Mutating a minibinder against an oyster C-type lectin

The target is a C-type lectin domain-containing protein from Ostreidae.

Target sequence: MIFILFAVSLFQAVTPQSECPHGWTRRDSSCYLFVTHVANDWTESEFFCRLLHSNLAEIETQEEGTFLQSQARIHTHENRDSHGFWIGGTDAVEEGKWIWITSGHSFTYSHWAPGFPDDYHGNEDCLELFKDERFLWNDEKCDHRMSFICELSLVESAGSLVIGK

Starting binder sequence: MLEKLLEDLKKAETFEEKHEASEKAFEYIVKNIKDLEEIEKKFQEVLEILEKSKEIDAQILYVHFVIEAMKLLRKLEEKEKKEQ

This is the structural model for those sequences.
Amino acid sequence: MIFILFAVSLFQAVTPQSECPHGWTRRDSSCYLFVTHVANDWTESEFFCRLLHSNLAEIETQEEGTFLQSQARIHTHENRDSHGFWIGGTDAVEEGKWIWITSGHSFTYSHWAPGFPDDYHGNEDCLELFKDERFLWNDEKCDHRMSFICELSLVESAGSLVIGK
Amino acid sequence: MLEKLLEDLKKAETFEEKHEASEKAFEYIVKNIKDLEEIEKKFQEVLEILEKSKEIDAQILYVHFVIEAMKLLRKLEEKEKKEQ
Repeated sequence: MIFILFAVSLFQAVTPQSECPHGWTRRDSSCYLFVTHVANDWTESEFFCRLLHSNLAEIETQEEGTFLQSQARIHTHENRDSHGFWIGGTDAVEEGKWIWITSGHSFTYSHWAPGFPDDYHGNEDCLELFKDERFLWNDEKCDHRMSFICELSLVESAGSLVIGK
Repeated sequence: MLEKLLEDLKKAETFEEKHEASEKAFEYIVKNIKDLEEIEKKFQEVLEILEKSKEIDAQILYVHFVIEAMKLLRKLEEKEKKEQ
């Protein structure tokens, strides 16, 4: 029953793309979708992005970080109640050790808001671009519902995720 | 009644209209149908309308309601198992 519904939703052709799907914003070889009209917890947000053949955004460079921060400031006006935007970082696997869930890489670049990560009460294991700190990074409770950012890469067309239309 | 809600969804233009029409259709299905297999089939009718649209708003709502349908079906399956 649920399997049938799930199989239909995930059975889409995967093809290489040379340009971002309609509604996605391009930067370099990546495409980003700012999802602002629905609010999900971190795990639901990651799954949401996977259903769009993408992943929660992962920030590997200052240039990417600055870009997403500036875009978050624009898109937050579409849902002013959101705490920020989920992205794909977590320390739930090993406390205090932040990784990107999709790549598995430890953070090499970070831009934590002042005083963060603080792991408030030892249960803030998920990464957001935090609205109240100008979309700098914050650790937050993973069950918090907010906007989020999906990313797909155009340079990984061989064996990579592609959004079907 | 469901047919009218599906027509309202097909005619919806804004994100809010699409979201409201989809929610109403899901609520009607859960309220008025008891057979889990039939509920899933009716959820798929709603989802197909969203999936066929090329608009980004409809695609966002499609994925959102796929997730909600999975959660609702699991909850309903657990209720049925406990009532055995």

Every structure and every effect on binding described here is a computer prediction, not a measurement.

What does the binder mutation Ile49→Val do, at a helix 3 position with no lasting contact with the target? Predicted binding is essentially unchanged, and the starting design remains the parent sequence, the best so far and the basis for the next mutant. Valine makes no lasting contact either, so the lost methyl group probably matters little to the interface.

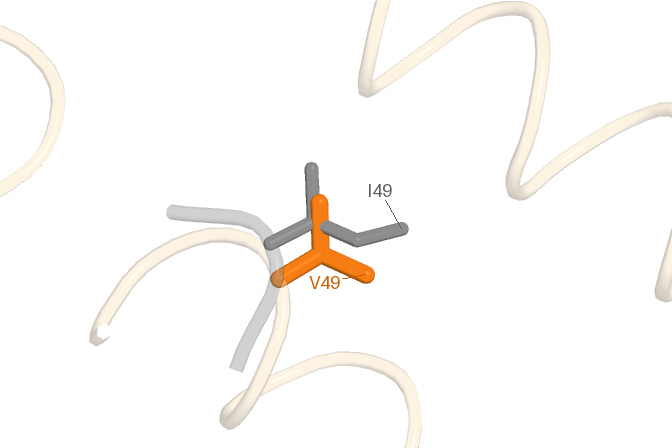
Ile49→Val, with the old side chain gray and the new one orange; target residues, blue in close-ups, are too distant to appear here. Each close-up shows one of several predicted models, with close polar atoms joined by dashes; the discussion ignores those that don't recur across predictions.

What happens with Phe15→Tyr/Ile67→Gln, given that Phe15 in helix 2 rests on target His37 and Ile67 in helix 4 on target Phe47 and Phe48? Predicted binding is greatly reduced, and the mutant is dropped. The binder can no longer be placed reliably. A polar amide may suit the two target rings poorly, although the tyrosine could share the blame.

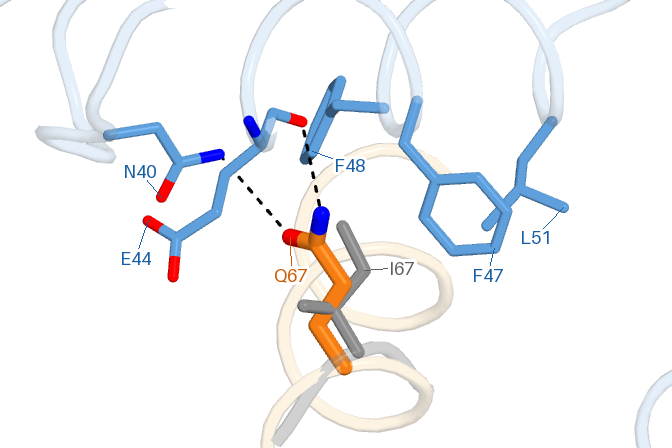
Ile67→Gln beside target Asn40, Glu44, Phe47, Phe48 and Leu51.

How does Ile67→Leu/Glu77→Arg fare, changing helix 4 where it meets target Phe47 and Phe48 and, through Glu77, target Ile2? It reduces predicted binding, so the parent sequence stays. Leu67 still meets both rings, Arg77 only grazes target Phe3, and binder Met70 gains a contact with that same residue. Either leucine's different branching or the reversed charge could be responsible.

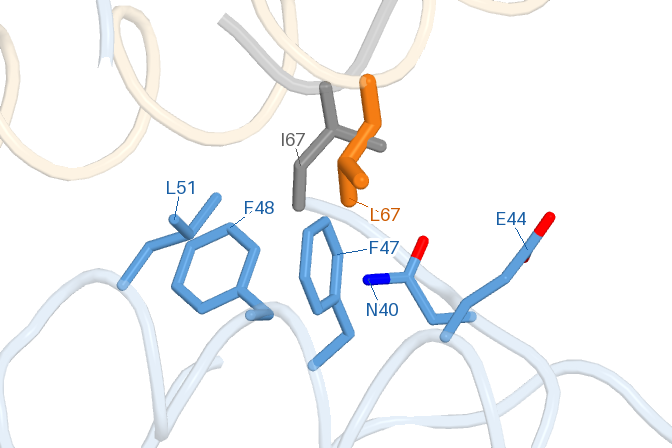
Ile67→Leu with target Phe47, Phe48 and their neighbours.

What follows from Phe15→Asn/Val63→Leu, where Phe15 touches target His37 and Val63, in helix 4, sits against target Phe48, Leu51 and Leu52? Predicted binding is reduced, and neither mutation is kept. Asn15 loses hold of the histidine, while Leu63 keeps valine's partners. The cost may come from the missing ring, from extra bulk at position 63, or from both.

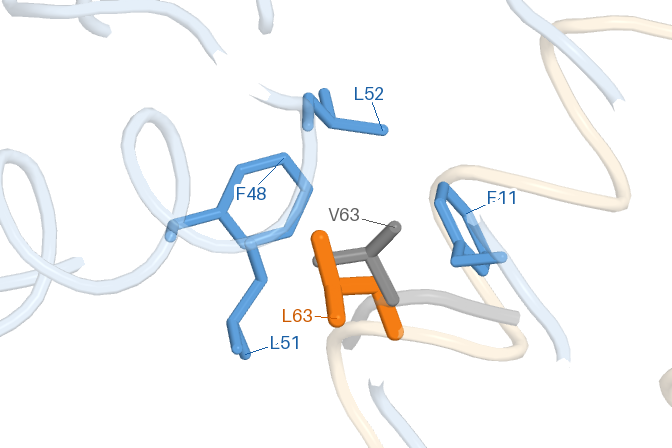
Val63→Leu among target Phe11, Phe48, Leu51 and Leu52.

And Phe15→His/Glu40→Trp, which replaces the ring on target His37 and a helix 3 glutamate lying against target Met1 and Leu5? Here predicted binding is sharply reduced, and the parent sequence stands. With no dependable arrangement of the complex, contacts cannot show which mutation is at fault.

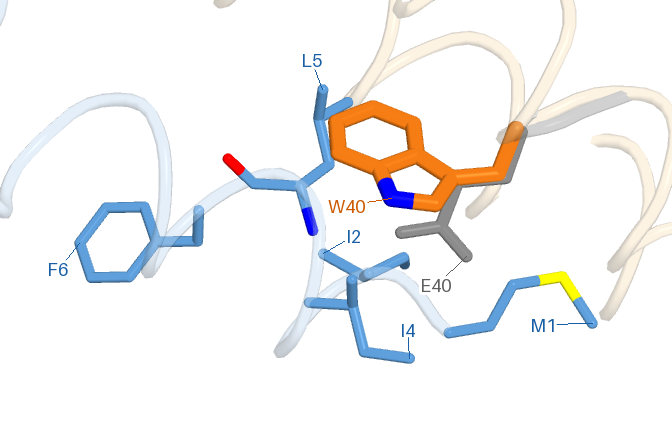
Glu40→Trp, with the mutant laid onto the earlier design's pose, near target Met1, Ile2, Ile4, Leu5 and Phe6.

What comes of Gln44→Ile/Glu55→Ser, when Gln44 in helix 3 touches target Leu5 and the loop residue Glu55 has no regular partner on the target? Predicted binding is improved, and this mutant becomes the parent sequence. The binder shifts, and Ile44 meets target Phe3 and Phe6. Binder Glu40 and Leu47 also reach target Phe3, and binder Gln59 reaches target Leu52. A hydrophobic side chain plausibly suits the target's greasy N-terminal segment better than an amide does. Ser55 stays out of contact, but its share is not tested separately.

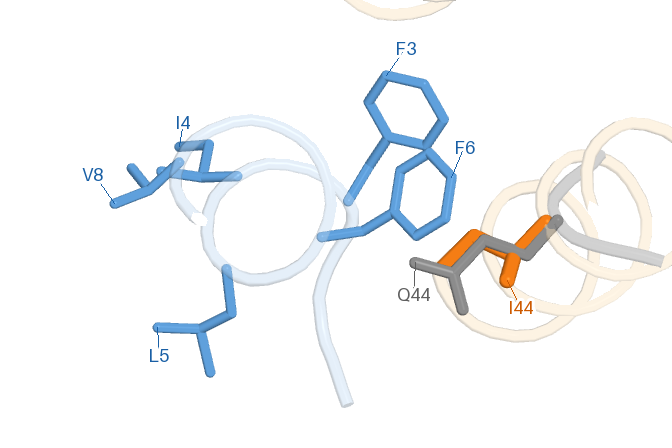
Gln44→Ile with target Phe3, Ile4, Leu5, Phe6 and Val8.

What does Val63→Ala do on its own, shortening the side chain that faces target Phe48, Leu51 and Leu52? It improves predicted binding and joins the parent sequence. Alanine keeps the same partners, although binder Gln59, Tyr62 and Ile67 lose their respective contacts with target Leu52, Phe6 and Leu51. A small side chain may let helix 4 settle more comfortably on this patch, and fit seems to matter more than the sheer number of contacts.

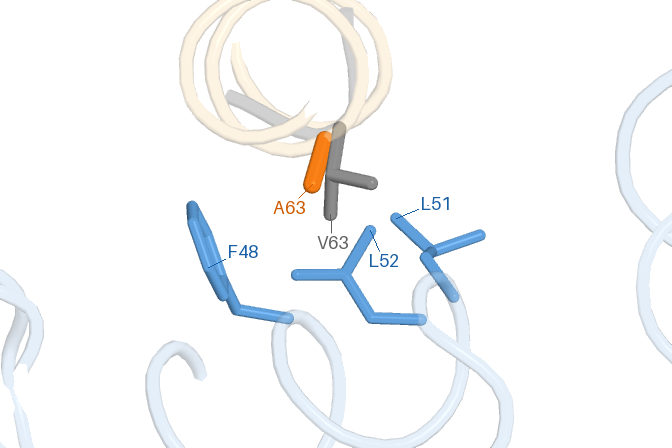
Val63→Ala facing target Phe48, Leu51 and Leu52.

How does the complex respond to Ile56→Arg/Ile67→Val, with Ile56 in helix 4 lying on target Leu33 and Ile67 on target Glu44, Phe47 and Phe48? Predicted binding is strongly reduced, and the mutant is discarded. The binder moves to another surface, where Arg56 hydrogen-bonds to the backbone of target Ile101 and Thr102, and Val67 meets target Trp42, Thr43 and Cys142. Helix 3 loses contacts with target Ile2 and Phe3. Charging one hydrophobic anchor while trimming another probably undermines the original site.

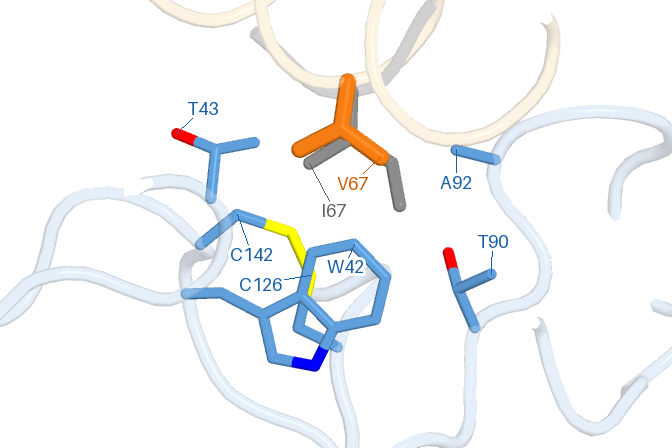
Ile67→Val, with the old binder laid onto the new pose, near target Trp42, Thr43 and Cys142.

What about Ile60→Met/Met70→Leu in helix 4, where Ile60 touches target Phe48 and Met70 touches target Phe3 and Phe47? The result is reduced predicted binding, so the parent sequence is retained. Met60 adds target Leu33, Leu70 keeps methionine's partners, and binder Phe43 gains target Phe3. These contacts do not explain the decline.

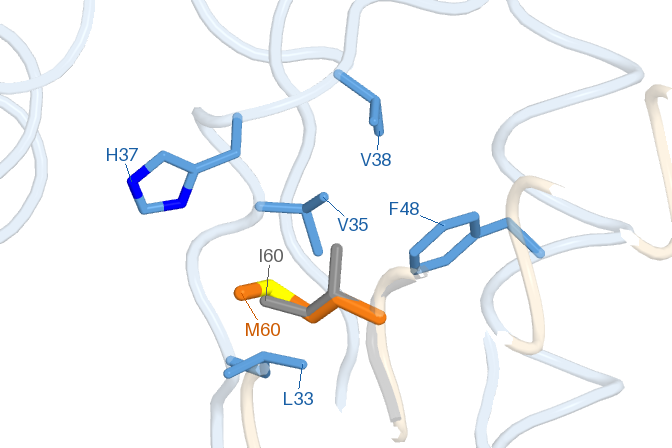
Ile60→Met with target Leu33, Val35, His37, Val38 and Phe48.

What is the effect of Glu40→Gln/Ile56→Val, given that Glu40 lies along target Met1 to Phe3 and hydrogen-bonds to the backbone of target Ile2, while Ile56 touches target Leu33? Predicted binding is about the same, and the mutant is not adopted. In a shifted pose, Gln40 only brushes the target's N-terminus, and other helix 3 contacts there disappear. Meanwhile Val56 meets target Gly23 and Leu33, and binder Ile60 also reaches that leucine. The gains and losses may cancel.

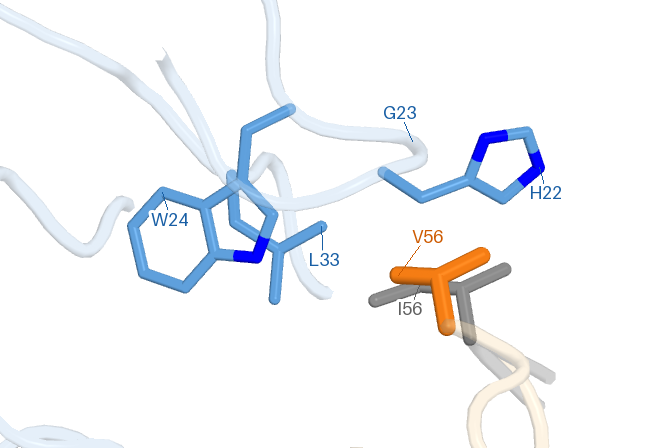
Ile56→Val beside target His22, Gly23, Trp24 and Leu33.

Where does Phe15→Met/Ile67→Tyr lead, removing a ring from beside target His37 and introducing one next to target Glu44, Phe47 and Phe48? Predicted binding is greatly reduced, and the parent sequence stays as it is. No trustworthy placement of the binder emerges. Tyrosine may be too large for a spot that isoleucine fits, but its effect cannot be separated from methionine's.

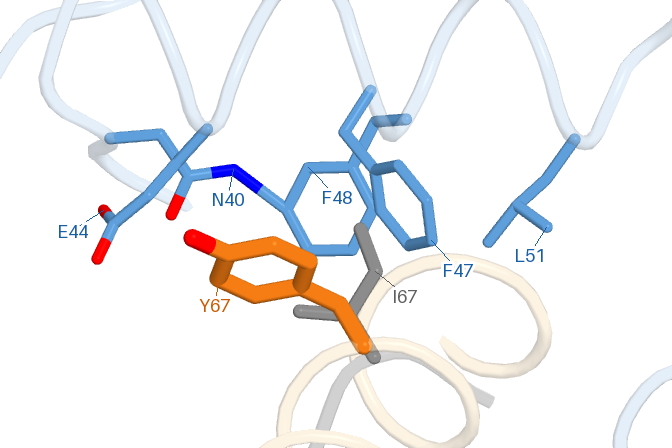
Ile67→Tyr near target Asn40, Glu44, Phe47, Phe48 and Leu51.

What does the single mutation Ala63→Ile do against target Phe48, Leu51 and Leu52? It reduces predicted binding by a wide margin and is rejected. Isoleucine touches the same residues, but binder Val66 loses target Leu51, while binder Tyr62 gains target Phe6. The bulkier side chain probably props the helix away from the patch, which agrees with alanine's advantage over valine.

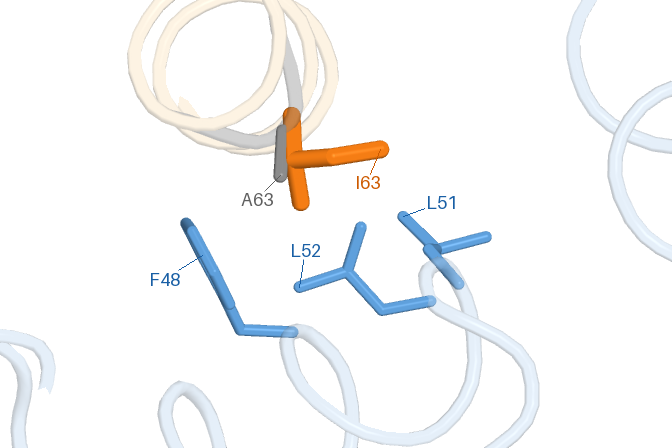
Ala63→Ile facing target Phe48, Leu51 and Leu52.

How does Glu37→Met behave, at a helix 3 position that just skims target Ile2? It leaves predicted binding practically unchanged and is not carried forward. Met37 finds no stable partner. Binder Leu36 and Leu73 gain contacts with the target's N-terminal segment while binder Glu40 and Lys41 lose some, which suggests an even trade.

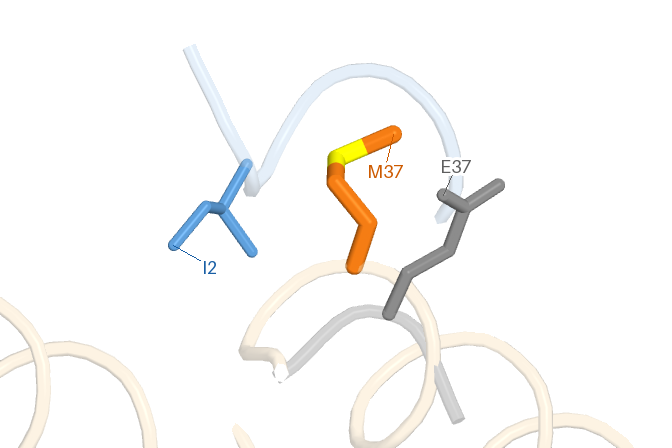
Glu37→Met next to target Ile2.

What results from Phe15→Trp/Val66→Tyr, where Phe15 rests on target His37 and Val66, in helix 4, on target Leu10 and Leu51? Predicted binding is improved, making this the new parent sequence. Trp15 keeps the histidine contact. Tyr66 lies against target Leu5, Val8, Phe47 and Leu51 and hydrogen-bonds to the backbone of target Leu5. As the pose adjusts, binder Leu36 gains target Phe3, binder Ile44 loses it, and binder Glu40 bonds to the backbone of target Ile4 in place of Ile2. Tyrosine may help by bridging two target helices, though tryptophan could contribute too.

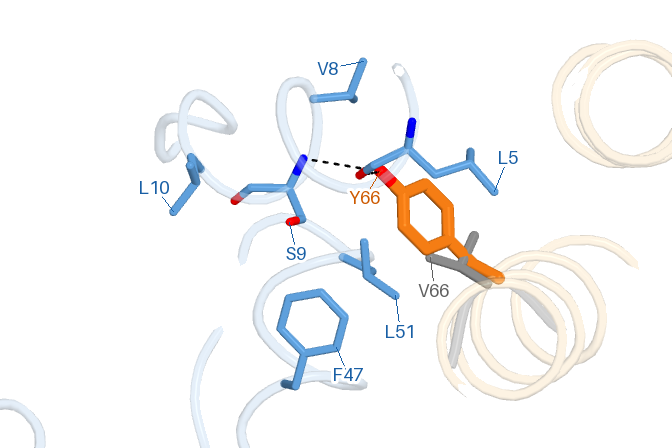
Val66→Tyr among target Leu5, Val8, Ser9, Leu10, Phe47 and Leu51.

What of Lys54→Asp/Leu72→Val, with the loop residue Lys54 just reaching target His22 and Leu72 in helix 4 making no persistent contact? Predicted binding is effectively unchanged, so the parent sequence is kept. Asp54 likewise only grazes the histidine, and Val72 stays clear of the target. Both positions seem too peripheral for these changes to matter.

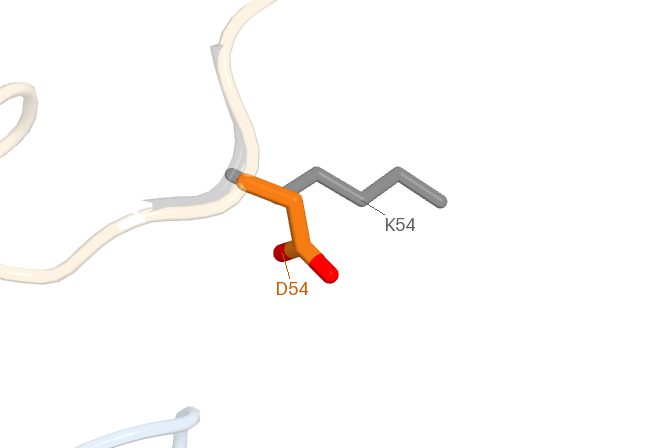
Lys54→Asp, with no target residue near enough to draw.

How does Leu36→Asn/Leu47→Met turn out in helix 3, where Leu36 touches target Met1 and Phe3 and Leu47 touches target Leu5? With predicted binding reduced, the mutant is set aside. Neither new residue holds a contact. Binder Glu40 and Leu73 lose target Phe3, the latter gaining target Ile2, and binder Glu37 loses target Met1. The two leucines probably help seat the hydrophobic N-terminal segment, but their separate roles are unresolved.

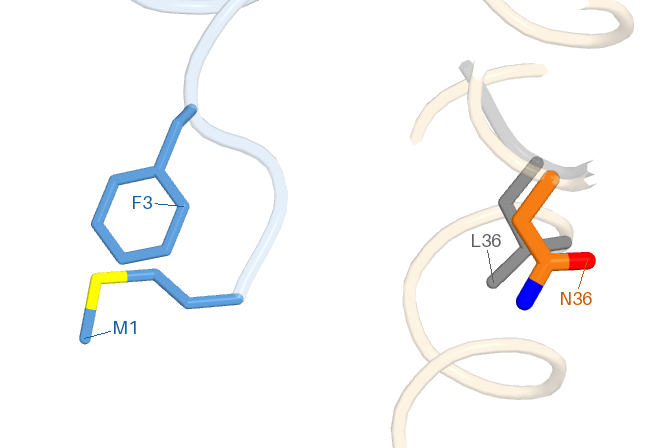
Leu36→Asn beside target Met1 and Phe3.

What happens with Ala63→Glu/Glu77→Lys, when Ala63 faces target Phe48, Leu51 and Leu52, and Glu77 touches target Phe3 and hydrogen-bonds to the backbone of target Met1? Predicted binding is severely reduced, and the mutant is not kept. The binder's position becomes uncertain. A larger, charged side chain in the snug hydrophobic patch is a likely cause, and losing the glutamate at position 77 may add to it.

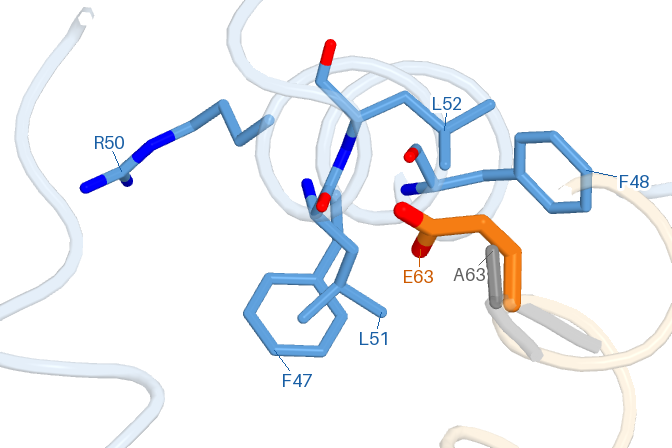
Ala63→Glu, with the mutant laid onto the earlier design's pose, near target Phe47, Phe48, Arg50, Leu51 and Leu52.

The best design overall carries Phe15→Trp/Gln44→Ile/Glu55→Ser/Val63→Ala/Val66→Tyr. Its predicted binding is greatly improved over the start, and its interface is modelled with confidence.

Final binder sequence: MLEKLLEDLKKAETWEEKHEASEKAFEYIVKNIKDLEEIEKKFIEVLEILEKSKSIDAQILYAHFYIEAMKLLRKLEEKEKKEQ

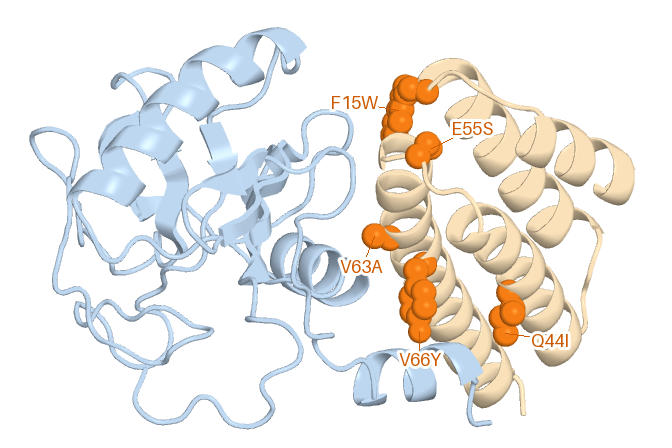
The whole final complex, with the target pale blue, the binder pale orange and the side chains that differ from the start as orange spheres.

The predictions favor a binder that lays a largely hydrophobic helix across target Phe47, Phe48, Leu51 and Leu52. The clearest preference is for a small side chain at binder position 63, where alanine does better than valine and far better than isoleucine. Around it, binder Ile60, Ile67 and Met70 cover the target's rings, and Lys71 forms a salt bridge with target Glu44. Large aromatics at binder positions 15 and 66 are favored as a pair, with tryptophan on target His37 and tyrosine linking the central patch to the target's N-terminal segment.

That segment is best matched by hydrophobic side chains at binder positions 36, 44, 47 and 73, with binder Glu40 and Glu77 hydrogen-bonding to its backbone. The predictions argue against bulk at position 63 and, less directly, against charge there, replacing Ile67, or giving up Leu36 and Leu47, since those warnings rest on double mutants. The changes tried at peripheral binder positions 37, 49, 54 and 72 make little difference to predicted binding.